# Mutating a minibinder against a DUF5666 protein

The starting design is a 78-residue minibinder that lays one strand alongside a strand of its target, a DUF5666 domain-containing protein from a Candidatus Brennerbacteria bacterium. All structures and binding effects here are computed, not measured, and may be mistaken.

Target: MITSLITTASGEVTEISDRTLTLSKEGDTLTILIKEDTPIYQEIPSEEIEGVPTPVGKKEIEFGEIKIGDKVNISCQLKVDGSLEGVDVMVLP

Starting design: GKRVIAAKVGKDVSMEAVVYFNKDGTVNAIIEIYKYGKLIPITANNVPKDEFRRALRNLAAKSKSYIRRALELALTLL

In silico complex, binder last:
């Protein structure tokens, strides 16, 4: 039996502190812990070849490459204490 | 059992929540918050009901505005 409690957080990075990202979207904020073993990717748009969709590319980056102003999607585990831990970070173009 | 709620929680902000109660005391649930056409999902699979309630209550306490209101409405299903 699989147990999971998941949410997706998206928005613009407005604060970075001690591996914690604060995201803002439309006036609301979420703060997410990014552990050292959490994969972080930069999305790389690929050109679509006519008639055959090309998968979107990505490259793995380090936490320190995330900048204030970046737009991100983060899959998060929601913990019982209400905190959010990132499972997978995608930095959008 | 199944419980559902849908509501407006602010200007251009709505929520929907569905909770399925399993016989073993866990829940499967989906909470969706729409703001300006954007979705904020929370998904639970086989989560003990008391843990789900506590996680939502604690997240709501850290949340402002429409997220807090949406979570409080979802808590009424538990």
């Amino acid at each position: 039996m699989i147990t999971s409690l998941i949410t997706t957080a998206s928005g613009e990075v407005t604060e970075i502190s001690d591996r914690t990202l604060t995201l803002s979207k439309e006036g609301d904020t979420l703060t997410i812990l990014i552990k050292e073993d959490t994969p972080i990717y930069q999305e790389i748009p690929s050109e679509e070849i006519e008639g055959v969709p090309t998968p979107v590319g990505k490259k793995e980056i380090e936490f320190g490459e995330i900048k204030i102003g970046d737009k991100v999607n983060i899959s998060c585990q929601l913990k019982v204490d209400g905190s959010l831990e990132g499972v997978d970070v995608m930095v959008l173009p | 059992g199944k419980r559902v709620i849908a509501a407006k929680v602010g200007k251009d902000v709505s929520m929907e929540a569905v909770v399925y109660f399993n016989k073993d005391g866990t829940v499967n649930a989906i909470i969706e918050i729409y703001k300006y056409g954007k979705l904020i999902p929370i998904t639970a699979n086989n989560v003990p009901k008391d843990e789900f309630r506590r996680a939502l209550r604690n997240l709501a306490a850290k949340s402002k505005s429409y997220i807090r209101r949406a979570l409080e409405l979802a808590l009424t299903l538990l």

The binder's fourth strand pairs with target Ser4 and Ile6, and its first helix covers target Leu78 and Val80. A loop and the second helix meet the charged target residues Lys25, Glu26 and Asp28. Below, residues belong to the binder unless marked as the target's, and each design modifies the incumbent, the best so far.

## V47L/L59A

Problem: What comes of enlarging Val47 in the pairing strand while trimming Leu59 in the first helix?

Solution: Predicted affinity decreases. Leu47 reaches target Thr3 and Leu5, and Ala59 still touches target Leu78, but Ala55 loses that contact. Thinner hydrophobic cover may be the cost.

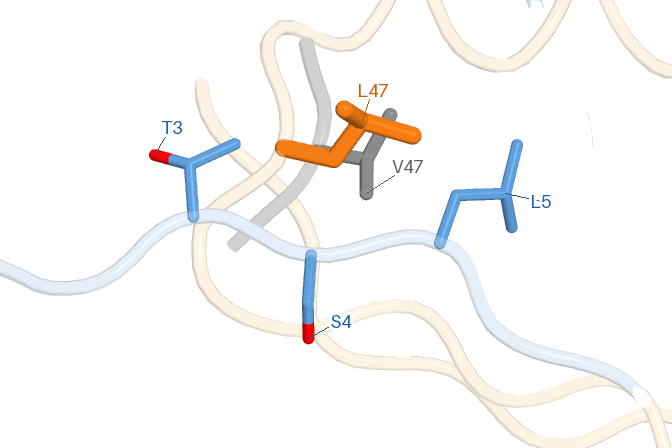
V47L beside target Thr3, Ser4 and Leu5, with the old side chain gray, the new orange and target residues blue. Dashes in these pictures mark polar contacts in a single prediction; only those that persist from model to model count as bonds in the text.

## K35N/L39F

Problem: How does the loop fare with a neutral Asn35 and an aromatic Phe39?

Solution: Predicted affinity increases, making this the incumbent. The salt bridge from Lys35 to target Asp28 disappears, and Phe39 finds no lasting partner. The benefit may be indirect: Pro41 gains a backbone hydrogen bond with target Thr8, and Ile67 meets target Leu30.

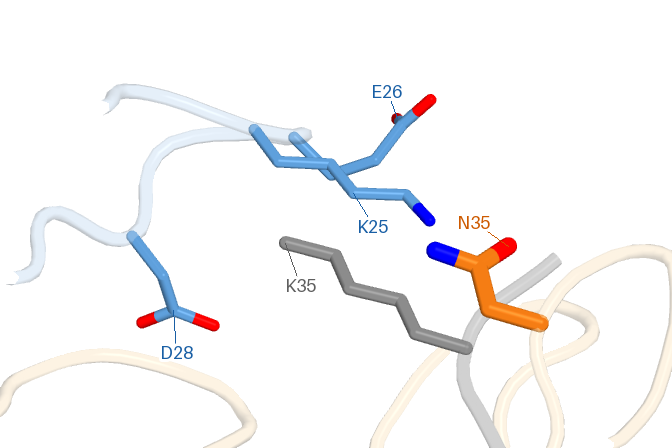
K35N near target Lys25, Glu26 and Asp28.

## R54T/Y66D/I67G

Problem: What if three helix side chains shrink?

Solution: Predicted affinity holds steady, and the incumbent stays. Thr54 keeps touching target Val80. Positions 66 and 67 release target Asp28, but Tyr36 and Lys64 form hydrogen bonds to it, perhaps compensating.

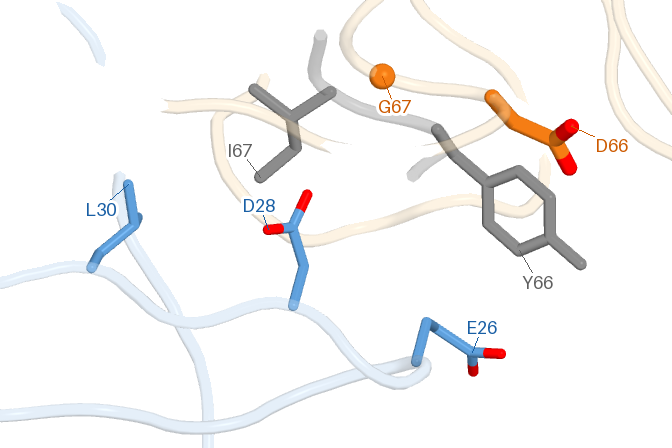
I67G and Y66D with target Glu26, Asp28 and Leu30.

## T43W/V47L/K64Y

Problem: Does the target favor bulkier strand residues and a loop tyrosine?

Solution: Predicted affinity decreases. Trp43 holds target Ile6 as threonine does, Leu47 meets target Leu5, and Tyr64's backbone bonds to target Asp28. These contacts leave the decline unexplained.

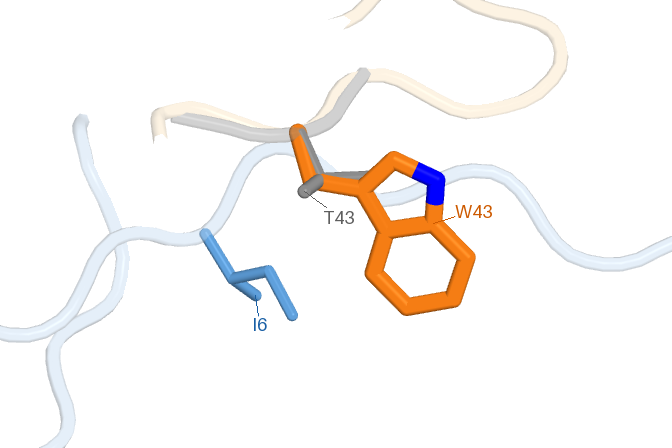
T43W beside target Ile6.

## Y66D/I67E

Problem: What do two acids in the second helix do?

Solution: They decrease predicted affinity. Both positions lose their backbone bonds to target Asp28, and Glu67 puts negative charge beside it. Since Y66D is tolerated alongside Gly67, repulsion from Glu67 is a plausible cause.

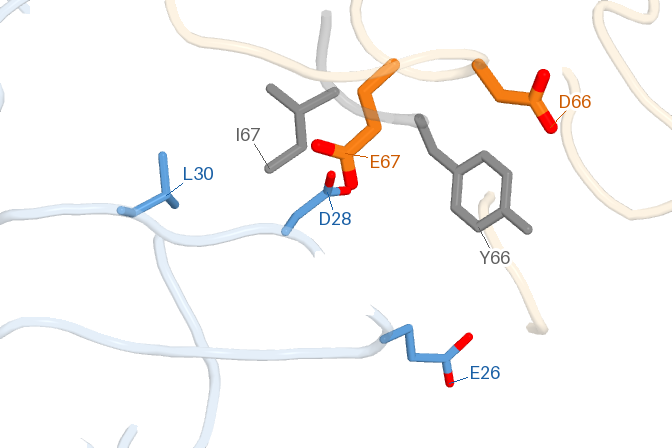
I67E and Y66D near target Glu26, Asp28 and Leu30.

## K38I/T43I/E51D

Problem: How about isoleucines in the loop and strand, with a shorter acid in the first helix?

Solution: Predicted affinity increases, and this design becomes the incumbent. Where Lys38 has no stable partner, Ile38 rests against target Lys25 and Leu30, and Tyr36 now bonds to target Lys25 and Asp28. Positions 43 and 51 keep their contacts. A nonpolar residue probably suits target Lys25 better than another positive charge, though no mutation is tested alone.

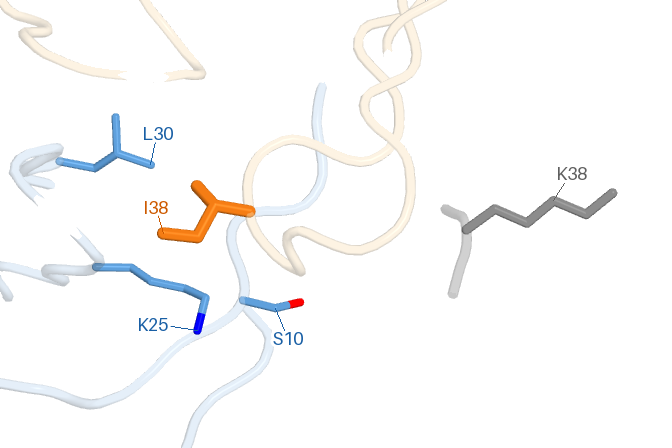
K38I with target Ser10, Lys25 and Leu30, the old binder superimposed on the new pose.

## F39H/S63K/I67N

Problem: What happens with more polar residues at 39 and 67, plus a lysine at loop position 63?

Solution: Predicted affinity decreases. Asn67 bonds to target Asp28, but the packing of Phe39 and Ile67 against target Leu30 is gone, and Lys63 only grazes the surface. Tyr36 also loses its hydrogen bonds.

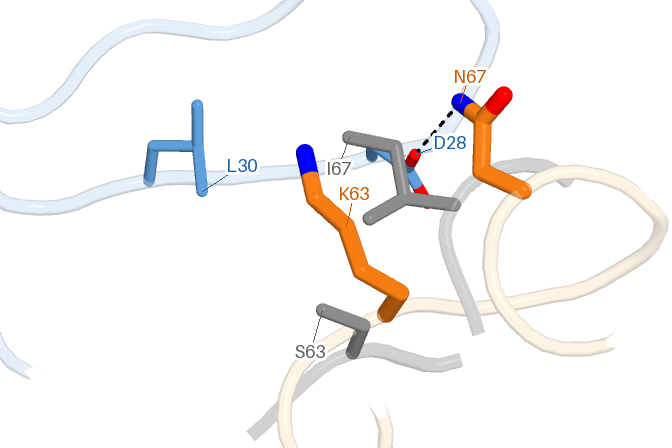
I67N and S63K beside target Asp28 and Leu30.

## P41I/I67Q

Problem: What about replacing the strand's proline and putting glutamine at 67?

Solution: Predicted affinity barely moves, so neither is kept. Gln67 preserves isoleucine's contacts and bonds to the backbone of target Thr29. Position 41 switches its backbone bond from target Thr7 to Thr8, while Ser65 loses one to target Glu26.

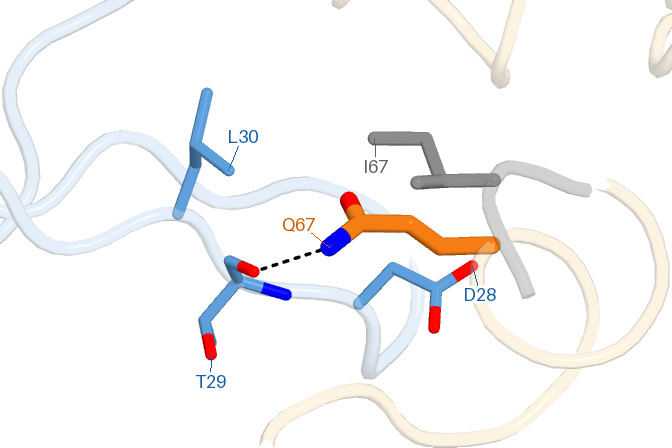
I67Q with target Asp28, Thr29 and Leu30.

## A44Y/K62Y/I67S

Problem: How do tyrosines in the strand and first helix combine with Ser67?

Solution: Predicted affinity decreases sharply. In the incumbent, Ala44 lies near target Ser4 and Leu5, Lys62 touches target Gly82, and Ile67 covers target Leu30. The mutant cannot be placed reliably, so its contacts offer no explanation.

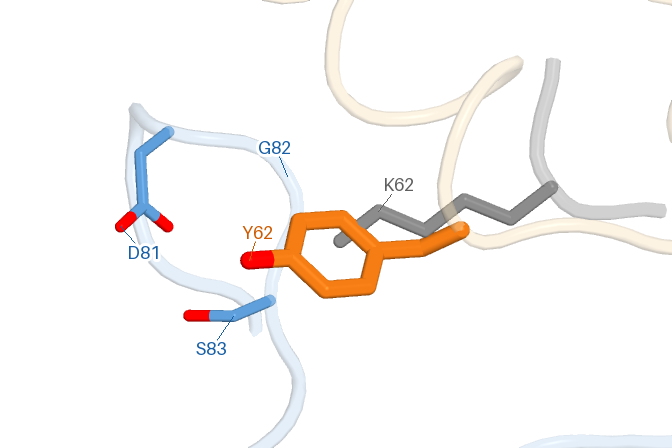
K62Y with target Asp81, Gly82 and Ser83.

## A44R/N46Q/D51E

Problem: What if strand positions 44 and 46 lengthen, along with helix position 51?

Solution: A large decrease in predicted affinity follows. Arg44 reaches target Leu5 and Leu78, but Gln46 gives up asparagine's bonds to target Ile2 and Thr3, and Asn45 separates from target Ser4. Glu51 stays on target Val80. The added bulk may pry the strands apart.

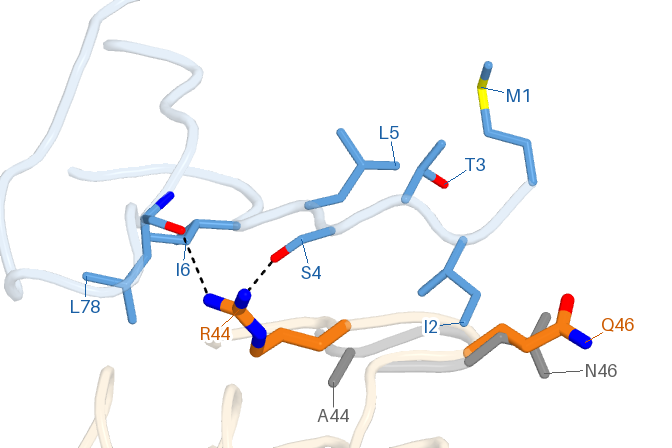
A44R and N46Q with target Met1 through Ile6 and Leu78.

## Y36L/N45P/R54K

Problem: What results from a loop leucine, a strand proline and a helix lysine?

Solution: Predicted affinity decreases. Leu36 drops tyrosine's bonds to target Lys25 and Asp28. Pro45, lacking a backbone NH, loses the pairing with target Ser4, and neighboring Asn46 loses its bonds too. Either site could matter, while Lys54 still touches target Val80.

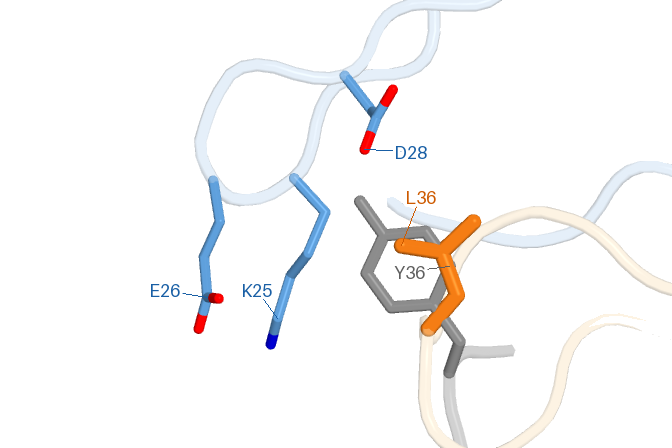
Y36L near target Lys25, Glu26 and Asp28.

## P41I/R68K

Problem: How does Ile41 behave alongside a conservative swap in the second helix?

Solution: Predicted affinity is essentially unchanged, and the incumbent stands. Ile41 and Phe39 pair with target Thr8 and Ser10, possibly offset by Tyr36 losing its bonds. Position 68 hardly engages the target either way.

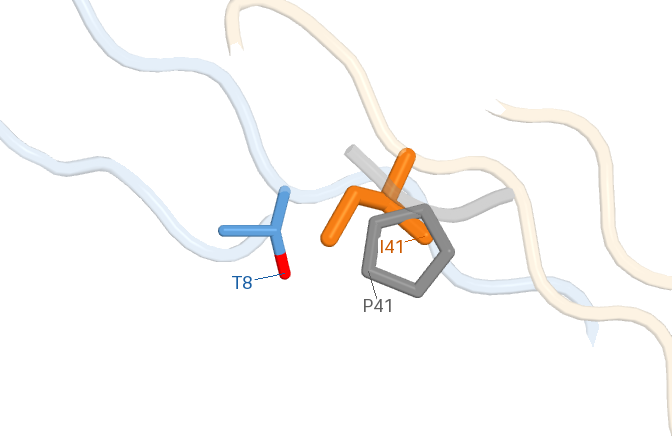
P41I beside target Thr8.

## I40N/I43V/K62W

Problem: What if two strand isoleucines give way and Lys62 becomes tryptophan?

Solution: Predicted affinity stays level, so nothing carries forward. Asn40 adds a backbone bond to target Thr7. Val43 keeps its backbone pairing with target Ile6 but loses the packing, and position 62 trades target Gly82 for Leu30.

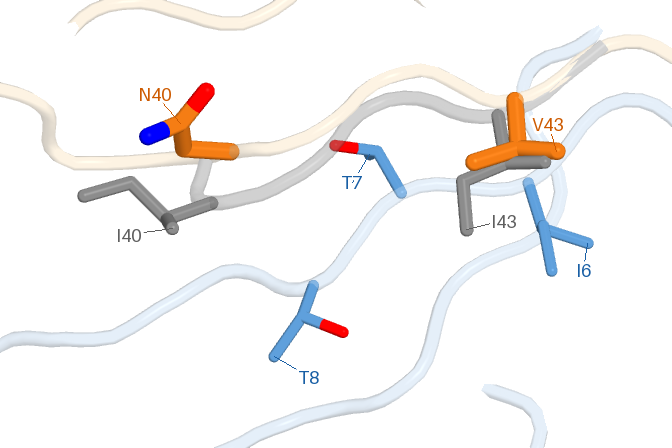
I43V and I40N along target Ile6, Thr7 and Thr8.

## T26Q/P48D/K64E

Problem: Do two new acids and a glutamine in the third strand matter?

Solution: Predicted affinity is similar, leaving the incumbent in place. Gln26 and Asp48 remain peripheral. Glu64 keeps the bond to target Asp28 and adds one to target Gly27, both through its backbone, which may explain why charge reversal is tolerated.

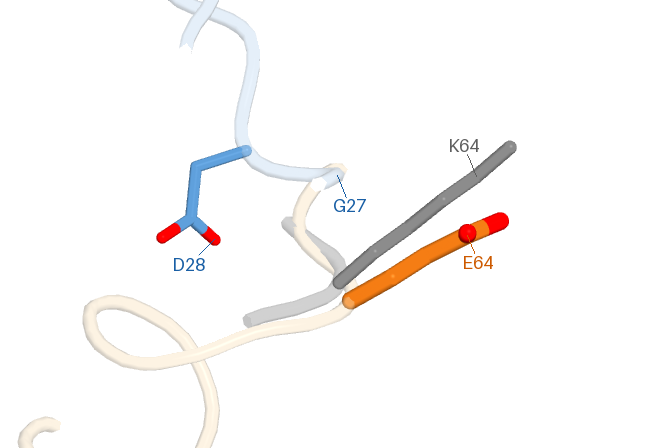
K64E near target Gly27 and Asp28.

## F39G/D51E/L59F

Problem: What follows from removing the ring at 39, adding one at 59 and restoring Glu51?

Solution: No clear change in predicted affinity, and no new incumbent. Gly39 abandons target Leu30, but Phe59 spans target Leu30, Leu78 and Leu84, perhaps replacing that cover. Glu51 remains against target Val80.

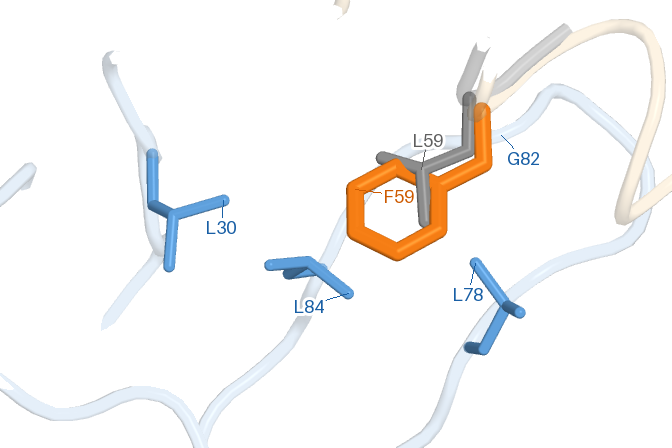
L59F among target Leu30, Leu78, Gly82 and Leu84.

## P41H/I42W/A44Y

Problem: How does the pairing strand respond to three aromatic rings?

Solution: Predicted affinity decreases steeply. His41 loses proline's bond to target Thr7, Trp42 loses isoleucine's contact with target Leu78, and Tyr44 merely brushes the target strand. Crowding is a likely reason.

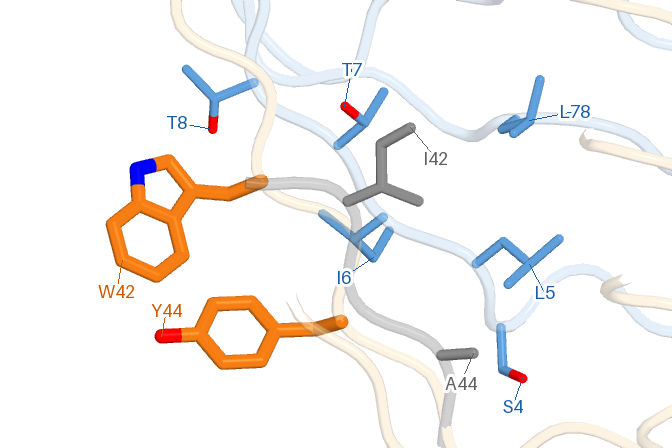
I42W and A44Y with target Ser4 through Thr8 and Leu78.

## A6S/P41I

Problem: What does Ile41 do with a serine in the first strand?

Solution: Predicted affinity is about the same, and the incumbent remains. Position 6 has no lasting target contact before or after. Backbone pairing again extends to target Ser10 while Tyr36's bonds vanish, suggesting the same trade.

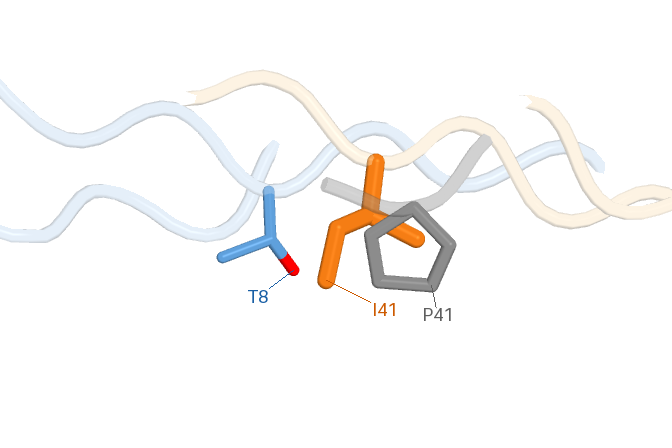
P41I next to target Thr8.

## P41H/D51F/R54V

Problem: What if His41 accompanies a more hydrophobic first helix?

Solution: Predicted affinity shows little change, so the design is set aside. Phe51 and Val54 retain target Val80, Phe51 adds target Leu5, and His41 pairs with target Thr8. Losing Tyr36's bonds may cancel these gains.

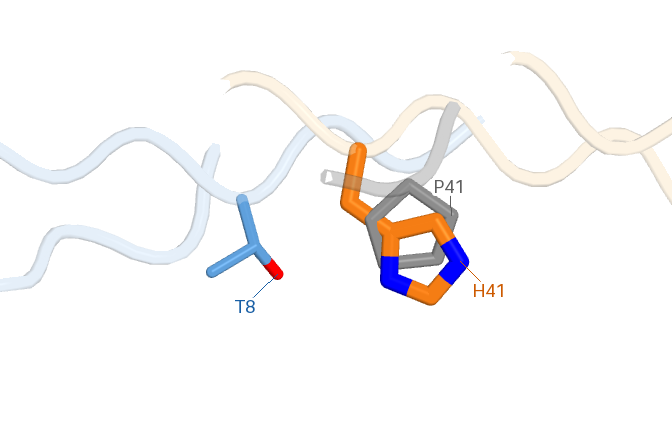
P41H beside target Thr8.

## K35N/K38I/L39F/T43I/E51D

The best design combines K35N/L39F with K38I/T43I/E51D. Its predicted affinity is far above the start's, and its interface is modelled with confidence.

Final design: GKRVIAAKVGKDVSMEAVVYFNKDGTVNAIIEIYNYGIFIPIIANNVPKDDFRRALRNLAAKSKSYIRRALELALTLL

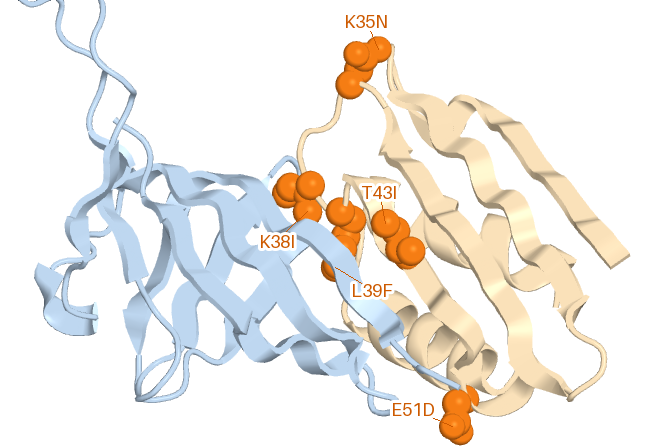
The final complex, with the target pale blue, the binder pale orange and side chains that differ from the start as orange spheres.

## What this target wants

The predictions favor a binder strand, positions 40 to 46, hydrogen-bonded along target Ile2 to Thr8, with asparagines at 45 and 46 and a small residue at 44. Every design enlarging Ala44 fares far worse, although none changes it alone.

They also favor nonpolar cover: Val47 and Phe52 on target Leu5, Ile42, Ala55 and Leu59 on target Leu78, and Ile38, Phe39 and Ile67 on target Leu30. Target Asp28 takes hydrogen bonds from Tyr36 and the backbone of positions 64 to 67. Some of these contacts seem replaceable when others compensate, and positions 41, 51 and 54 accept varied side chains.

Besides bulk at 44, the predictions argue against proline at 45, an acid at 67 and stripping cover from target Leu30 at both 39 and 67. Leucine at 47 is also suspect, since both designs carrying it lose predicted affinity.